# A nanobody against the helical face of a YCII-related protein

A protein surface that mixes grease with charge sets a binder two jobs: covering the nonpolar side chains, and leaving the polar ones beside them with water or a suitable partner. This site on a YCII-related domain-containing protein posed that problem, with leucines, acids and a glutamine on helices next to a glycine-containing loop.

The binder was a nanobody, mutated in successive rounds and compared each time with the best design so far, the reference. Every structure and binding outcome here was computed, and nothing was measured.

Target sequence: MFIVTITYTQPIEAIEARTVEHRAWLDQHVASGLIIAAGPMVPRTGGILVVRSGGTKEELETLLKDDPFQVHGLADYTVTEFKAGKLNAALAEFA

Starting nanobody: EVQLVESGGGLVQPGGSLRLSCTTSTSLLSLLTVGWYRQAPGKQRELVASITSKGKTNYADSMKGRFTISRDNARNTVFLEMNNLTTEDTAVYYCNAITGGRSRSWKEYWGQGTQVTVSS

Modelled complex:
């Protein structure tokens, strides 16, 4: 499974200009089950994606290049892979 | 290796309708998602609509109500019905698919595109 950490590198006005497109991109991948959960950090300095198992870190990084926030150079992305050694049964389909 | 073949593009008058087809070389049920994207000259490629292996649909906000995505699992085909077309819909339309699930791969595949031109 993966954690994606999105860190804004541009002013909030530039982020907000692309938020609708970004959320449409997220909705697609949440609907497909690639993304388990996504949301802004608190405080809002970026966002977090929780990503299912079933591909490589490199494949995920390639898919993330289509995120409008990456397309427009608005944020840095860090991908952390982890093995879910303990997993709630409600998330079993994402392992 | 997944192959995607688009068809159904062409020239249409404003207010007209077209149906695009994307035929995949693998079962639609083995893909996480199949989507339609478009790119007008000098613009970035943008999502139009997508459909998941479970039949859940997503639409770009500007496409809601005019465009409908659907699938035929028996024919491994995804359709895009486009209604009330305007010159702003002129673009190359691309089929996209992402593998996933038990294949242990998130490979992204693109078709070659089909031209849609809306002109009087």
């Amino acid at each position: 499974m993966f954690i994606v950490t999105i860190t804004y590198t541009q002013p909030i006005e530039a982020i907000e200009a692309r938020t609708v497109e970004h959320r449409a991109w997220l909705d697609q991948h949440v609907a497909s089950g690639l993304i388990i959960a996504a949301g802004p950090m608190v405080p809002r300095t970026g966002g977090i994606l929780v990503v299912r198992s079933g591909g490589t870190k490199e494949e995920l990084e390639t898919l993330l290049k289509d995120d409008p926030f990456q397309v427009h150079g608005l944020a840095d992305y860090t991908v952390t892979e982890f093995k879910a050694g303990k997993l709630n049964a409600a998330l079993a389909e994402f392992a | 290796e997944v192959q995607l073949v688009e068809s159904g593009g062409g020239l249409v008058q404003p207010g007209g309708s077209l149906r695009l087809s994307c035929t995949t070389s693998t079962s639609l049920l083995s893909l996480l998602t199949v989507g339609w994207y478009r790119q007008a000259p000098g613009k970035q490629r943008e999502l139009v609509a997508s459909i998941t292996s479970k039949g859940k649909t997503n639409y770009a906000d500007s496409m809601k109500g005019r465009f409908t995505i659907s699938r035929d699992n028996a024919r491994n085909t995804v359709f895009l019905e486009m209604n009330n077309l305007t010159t702003e819909d002129t673009a190359v339309y691309y089929c996209n698919a992402i593998t996933g699930g038990r294949s242990r791969s998130w490979k992204e595949y693109w078709g070659q595109g089909t031209q849609v031109t809306v002109s009087s």

Positions are numbered sequentially along each chain, not by an antibody scheme.

## CDR1, CDR2 and the tryptophan of CDR3

Round 1 combined L to R at position 32 with W to Y at position 106, and the variant scored far below the reference. The binder's L32 had rested on target L34, while W106 had lain among target F2, L34, L60, L63 and the stretch from V51 to G55. No reliable pose remained. Adding charge beside a leucine and shrinking a well-surrounded ring could each have contributed.

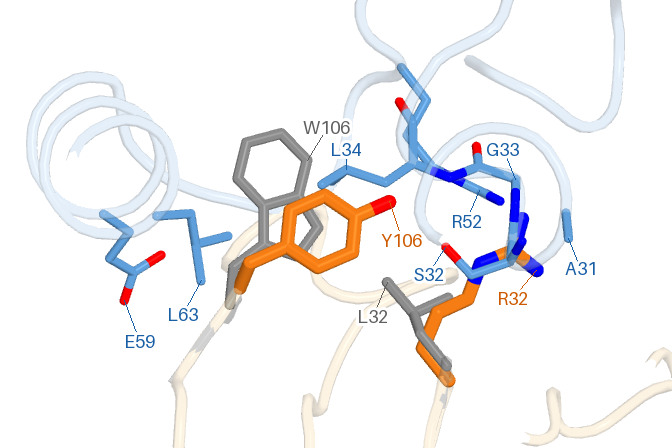
L to R at 32 and W to Y at 106, overlaid on the earlier pose near target L34, R52 and L63, with old side chains gray, new ones orange and target residues blue. The close-ups each come from a single predicted structure, whose polar contacts are dashed; the discussion ignores those that don't recur across predictions.

In round 2, K to S at position 56 ranked about level with the reference. The lysine had only grazed target A31 and the serine made no lasting contact, so there was apparently little to lose. The mutation was not kept.

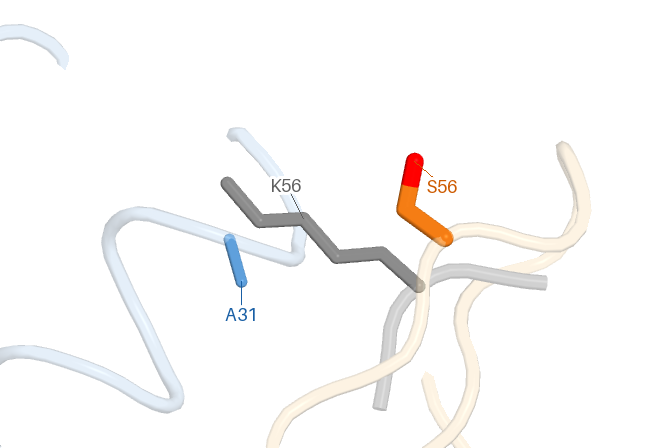
K to S at 56, beside target A31.

T to Y at position 52, in round 3, was predicted to impair binding. The threonine had sat against target S32, and the tyrosine also reached target G33, E93 and F94. But the nanobody shifted, gaining hydrogen bonds to target E93 while losing its bond from Y37 to target Q28 and its packing on target L34 and L63. The new contacts seemingly did not repay the old ones.

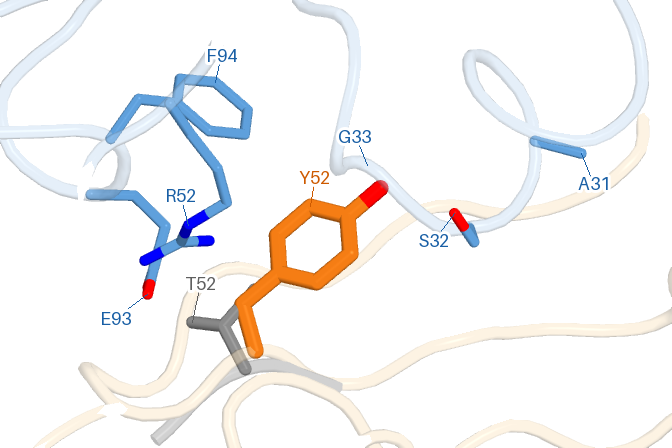
T to Y at 52 near target S32, E93 and F94, with the old binder laid onto the new pose.

Round 4 tried T to H at position 52, which ranked far worse. The contact with target S32 gave way to no dependable pose at all. With tyrosine, this suggested that a ring fits poorly where the small threonine sat.

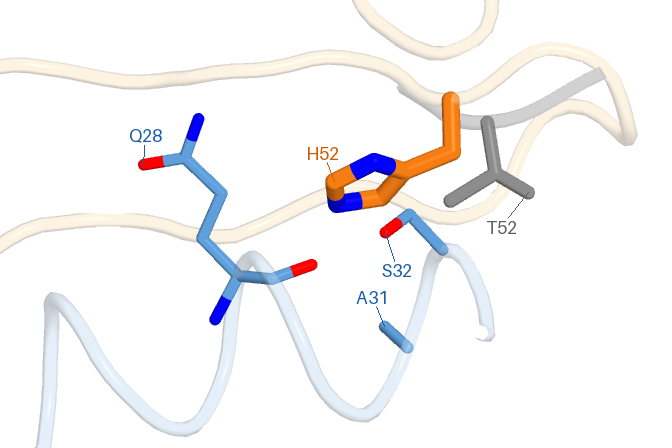
T to H at 52, near target Q28, A31 and S32.

Round 5 paired L to I at position 32 with W to Y at position 106, and underperformed badly in silico. The complex could not be placed with confidence, even though position 32 stayed nonpolar. Suspicion fell on the lost tryptophan, but isoleucine's different branching might also have disturbed the fit against target L34.

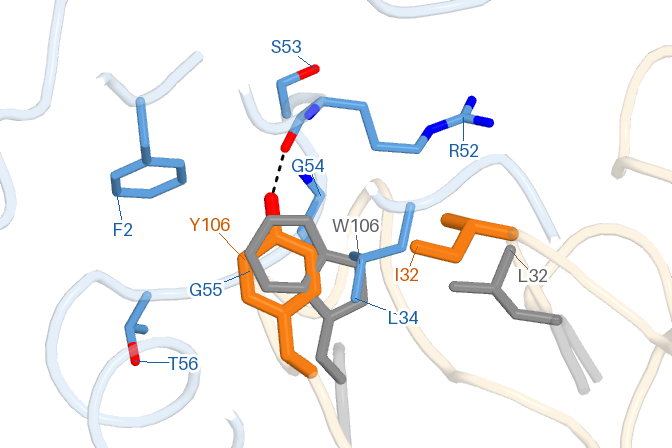
L to I at 32 and W to Y at 106, near target F2, L34 and R52 to T56.

On its own in round 6, L to Y at position 32 was computed to be strongly unfavorable. No convincing pose survived the replacement of the leucine that had touched target L34. Position 32 thus appeared sensitive in its own right, perhaps to side-chain shape.

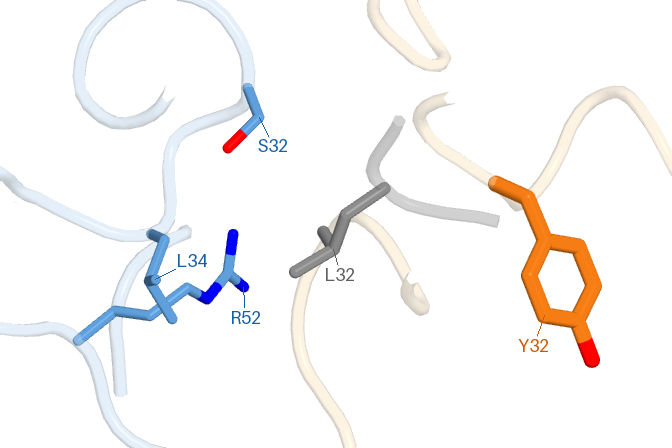
L to Y at 32, overlaid on the earlier pose near target S32, L34 and R52.

## CDR3 and CDR2 along the helices

Round 7 made I to T at position 98 and G to L at position 101, and the pair ranked far worse. The binder's I98 had packed against target L63, whereas G101 had no regular partner. The variant's pose was uncertain. A smaller, polar threonine may cover a leucine poorly, though the two effects could not be separated.

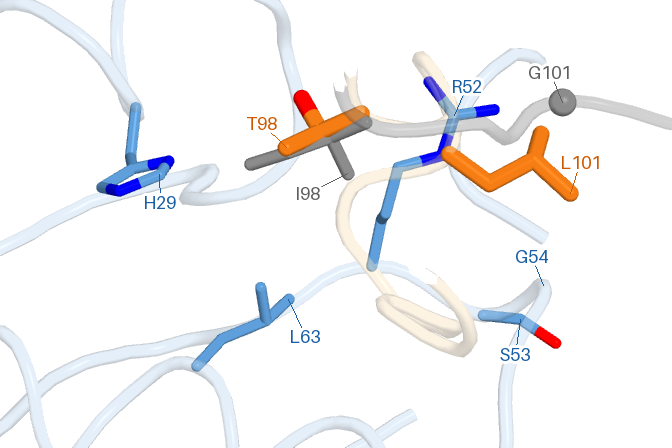
I to T at 98 and G to L at 101, overlaid on the earlier pose near target H29, G54 and L63.

T to M at position 52 and K to I at position 56 together scored below the reference in round 8. The methionine left target S32 for G33, E93 and F94, and the isoleucine met target E93. As in round 3, the binder moved and gave up its Y37 bond to target Q28 and its packing on target L34 and L63. The resemblance hinted that bulk at position 52 was responsible.

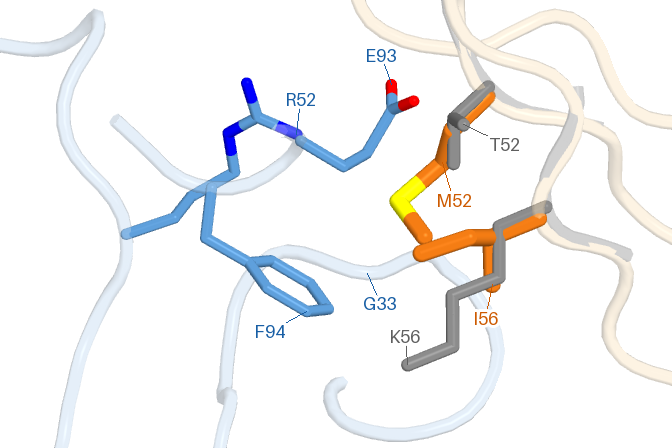
T to M at 52 and K to I at 56 near target G33, E93 and F94, with the old binder laid onto the new pose.

For round 9, K to L at position 107 was predicted to impair binding severely. The lysine had only brushed target E59, yet the leucine variant had no trustworthy pose. Opposite charges attract without close packing, so the positive charge may have mattered more than that light contact implied.

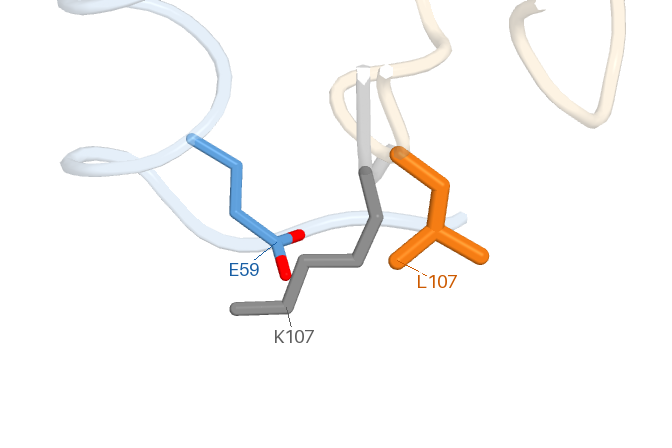
K to L at 107, overlaid on the earlier pose beside target E59.

Round 10 brought S to Y at position 50 and K to R at position 107, and the ranking was essentially unchanged. The tyrosine packed on target D27 and Q28, where serine had made no stable contact, and the arginine formed a salt bridge with target E59. However, the pose shifted and packing on target S32, L34 and L63 disappeared. Gains and losses seemed to cancel, and neither mutation was retained.

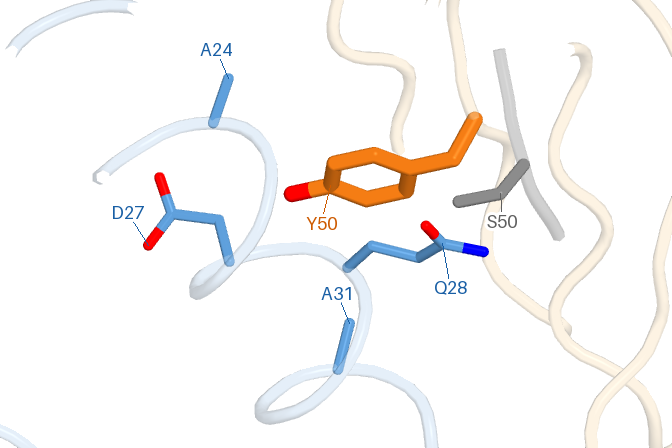
S to Y at 50, near target A24, D27, Q28 and A31.

In round 11, N to S at position 58 with R to Q at position 104 scored far below the reference. The asparagine had leaned on target A31, and the arginine had skimmed target G54 and G55. Those modest contacts do not explain why the pose became unreliable.

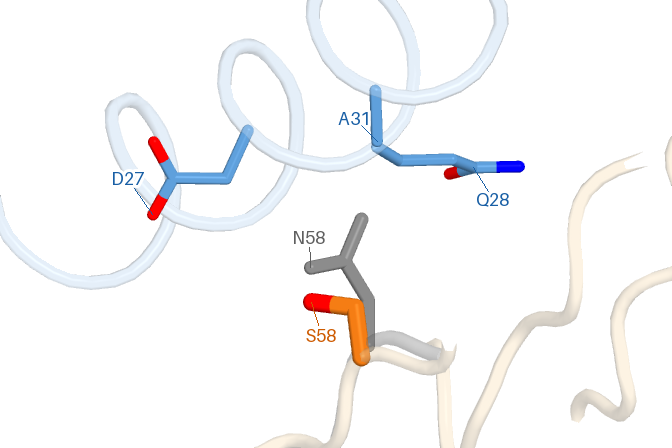
N to S at 58, overlaid on the earlier pose near target D27, Q28 and A31.

K to W at position 56, in round 12, ranked far worse. The lysine's faint touch on target A31 was replaced by no credible binding geometry. Since serine had been tolerated, the trouble was more likely the large nonpolar ring than the missing charge.

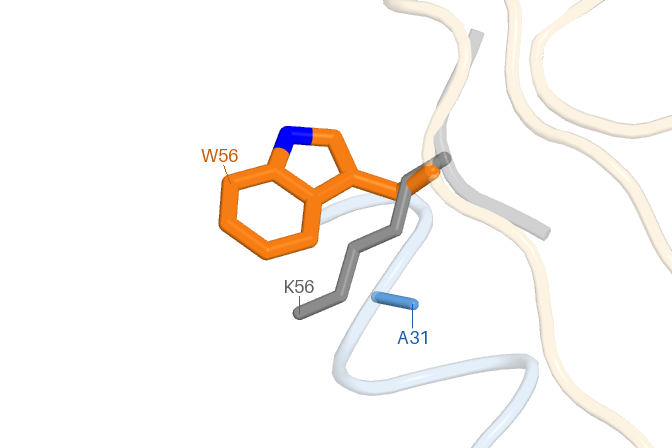
K to W at 56, beside target A31.

## CDR3 and the surface around target L63 and D66

Round 13 changed E to V at position 108, which was computed to be unfavorable. The glutamate had sat near target D66, acid against acid. Valine removed that repulsion but hardly reached target L63. In a shifted pose, the binder's R45 paired with target D66, while packing on target S32, L34 and L63 was lost. Simply deleting the charge was not enough.

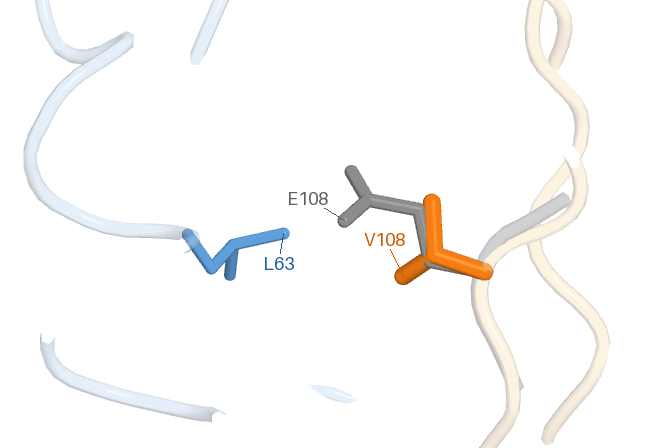
E to V at 108 near target L63, with the old binder laid onto the new pose.

With N to H at position 58 and I to F at position 98, round 14 underperformed by a wide margin in silico. The old side chains had met target A31 and L63 respectively, and the variant had no well-defined pose. Either ring might have crowded its spot.

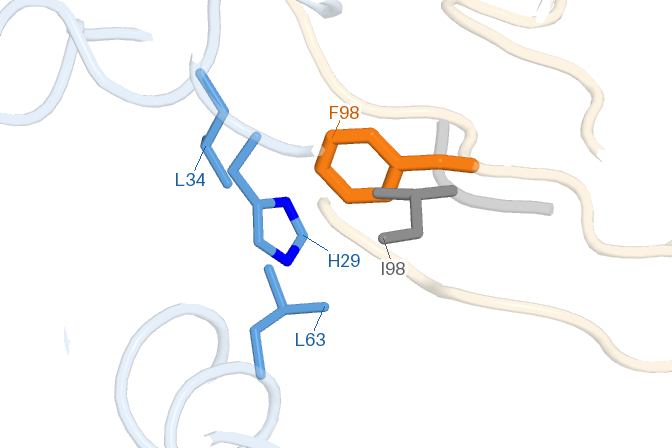
I to F at 98, near target H29, L34 and L63.

Round 15 tested W to V at position 106 alone, and it scored far below the reference. No firm pose was found. Valine presumably could not span the space between the target's leucines and its R52 to G55 loop, which supported the idea that losing tryptophan had also hurt the tyrosine variants.

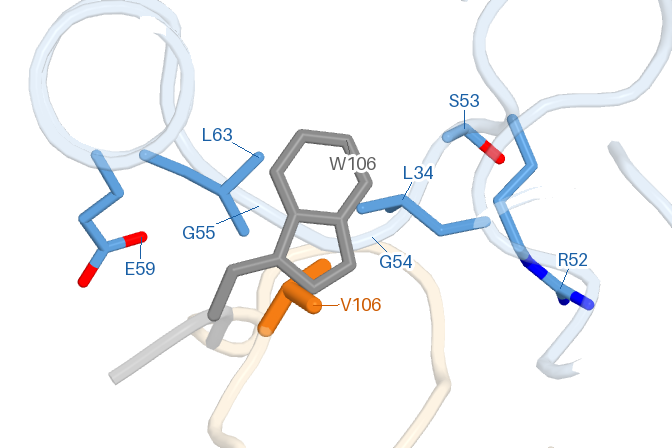
W to V at 106, near target L34, R52 to G55, E59 and L63.

E to Q at position 108 was predicted to improve binding in round 16. Where glutamate had faced a like charge, glutamine hydrogen-bonded to target D66 and packed on target L63. Unlike valine, it keeps glutamate's reach and can donate a hydrogen bond, which probably explains the difference. The binder's Q44 also met target V71 and its N58 bonded to the backbone of target A24, although its E46 now lay near another acid, target E21. This variant became the reference.

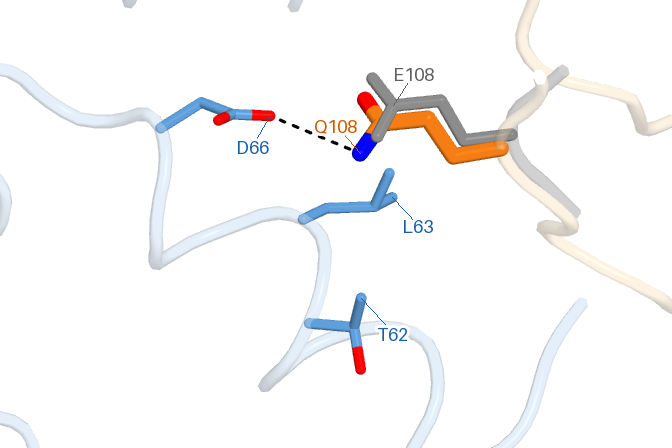
E to Q at 108, near target T62, L63 and D66.

Round 17 added Y to R at position 59 and G to V at position 101, and greatly outperformed that reference in silico. Arginine, like the tyrosine before it, only grazed target A24, and position 101 still had no consistent partner. Elsewhere, the binder's Y37 gained a hydrogen bond to target W25 and packing on target W25 and D66. The binder's E46 moved clear of target E21, and its S105 lost hydrogen bonds to target G54 and E59. The benefit was probably indirect and cannot be assigned to either mutation. Both were kept.

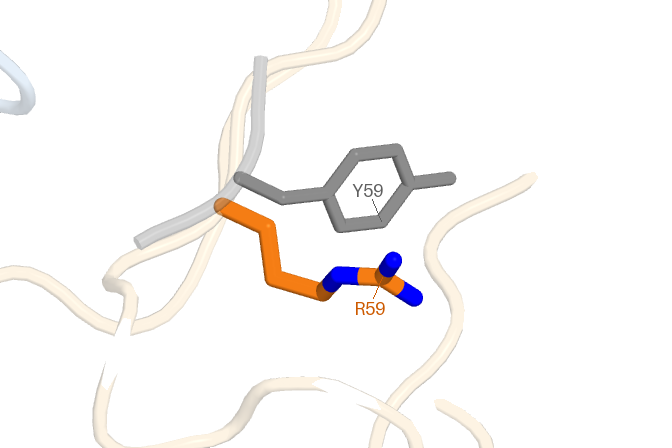
Y to R at 59, with no target residue close enough to be drawn.

## What this target wants

The best design carried E to Q at position 108, Y to R at position 59 and G to V at position 101. It ranked far better than the start and had a confidently predicted interface.

Final nanobody: EVQLVESGGGLVQPGGSLRLSCTTSTSLLSLLTVGWYRQAPGKQRELVASITSKGKTNRADSMKGRFTISRDNARNTVFLEMNNLTTEDTAVYYCNAITGVRSRSWKQYWGQGTQVTVSS

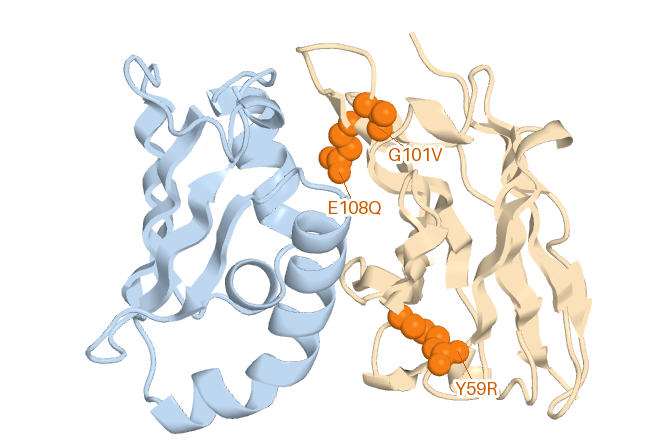
The final complex, with the target pale blue, the binder pale orange and the side chains that differ from the start as orange spheres.

The predictions favor a large aromatic anchor, W106, against target L34, L60 and the loop around G54, with the binder's L32 also covering target L34. They favor a small residue at binder position 52 against target A31 and S32, and a positive one at 107 near target E59. The framework contributed too: in the final model, its Y37 hydrogen-bonded to target W25 and Q28, and its R45 formed a salt bridge with target D66.

At binder position 108, a neutral amide was preferred to an acid or a short nonpolar group, although its direct contacts were not prominent in the final model. R59 and V101 were supported only as a pair, and I98 is prudent to keep, though it was never changed alone.

The predictions argue against shrinking the anchor, putting rings at binder positions 32 or 52, placing tryptophan at 56, or making 107 nonpolar. They also caution against chasing new contacts that pull the nanobody away from target L34.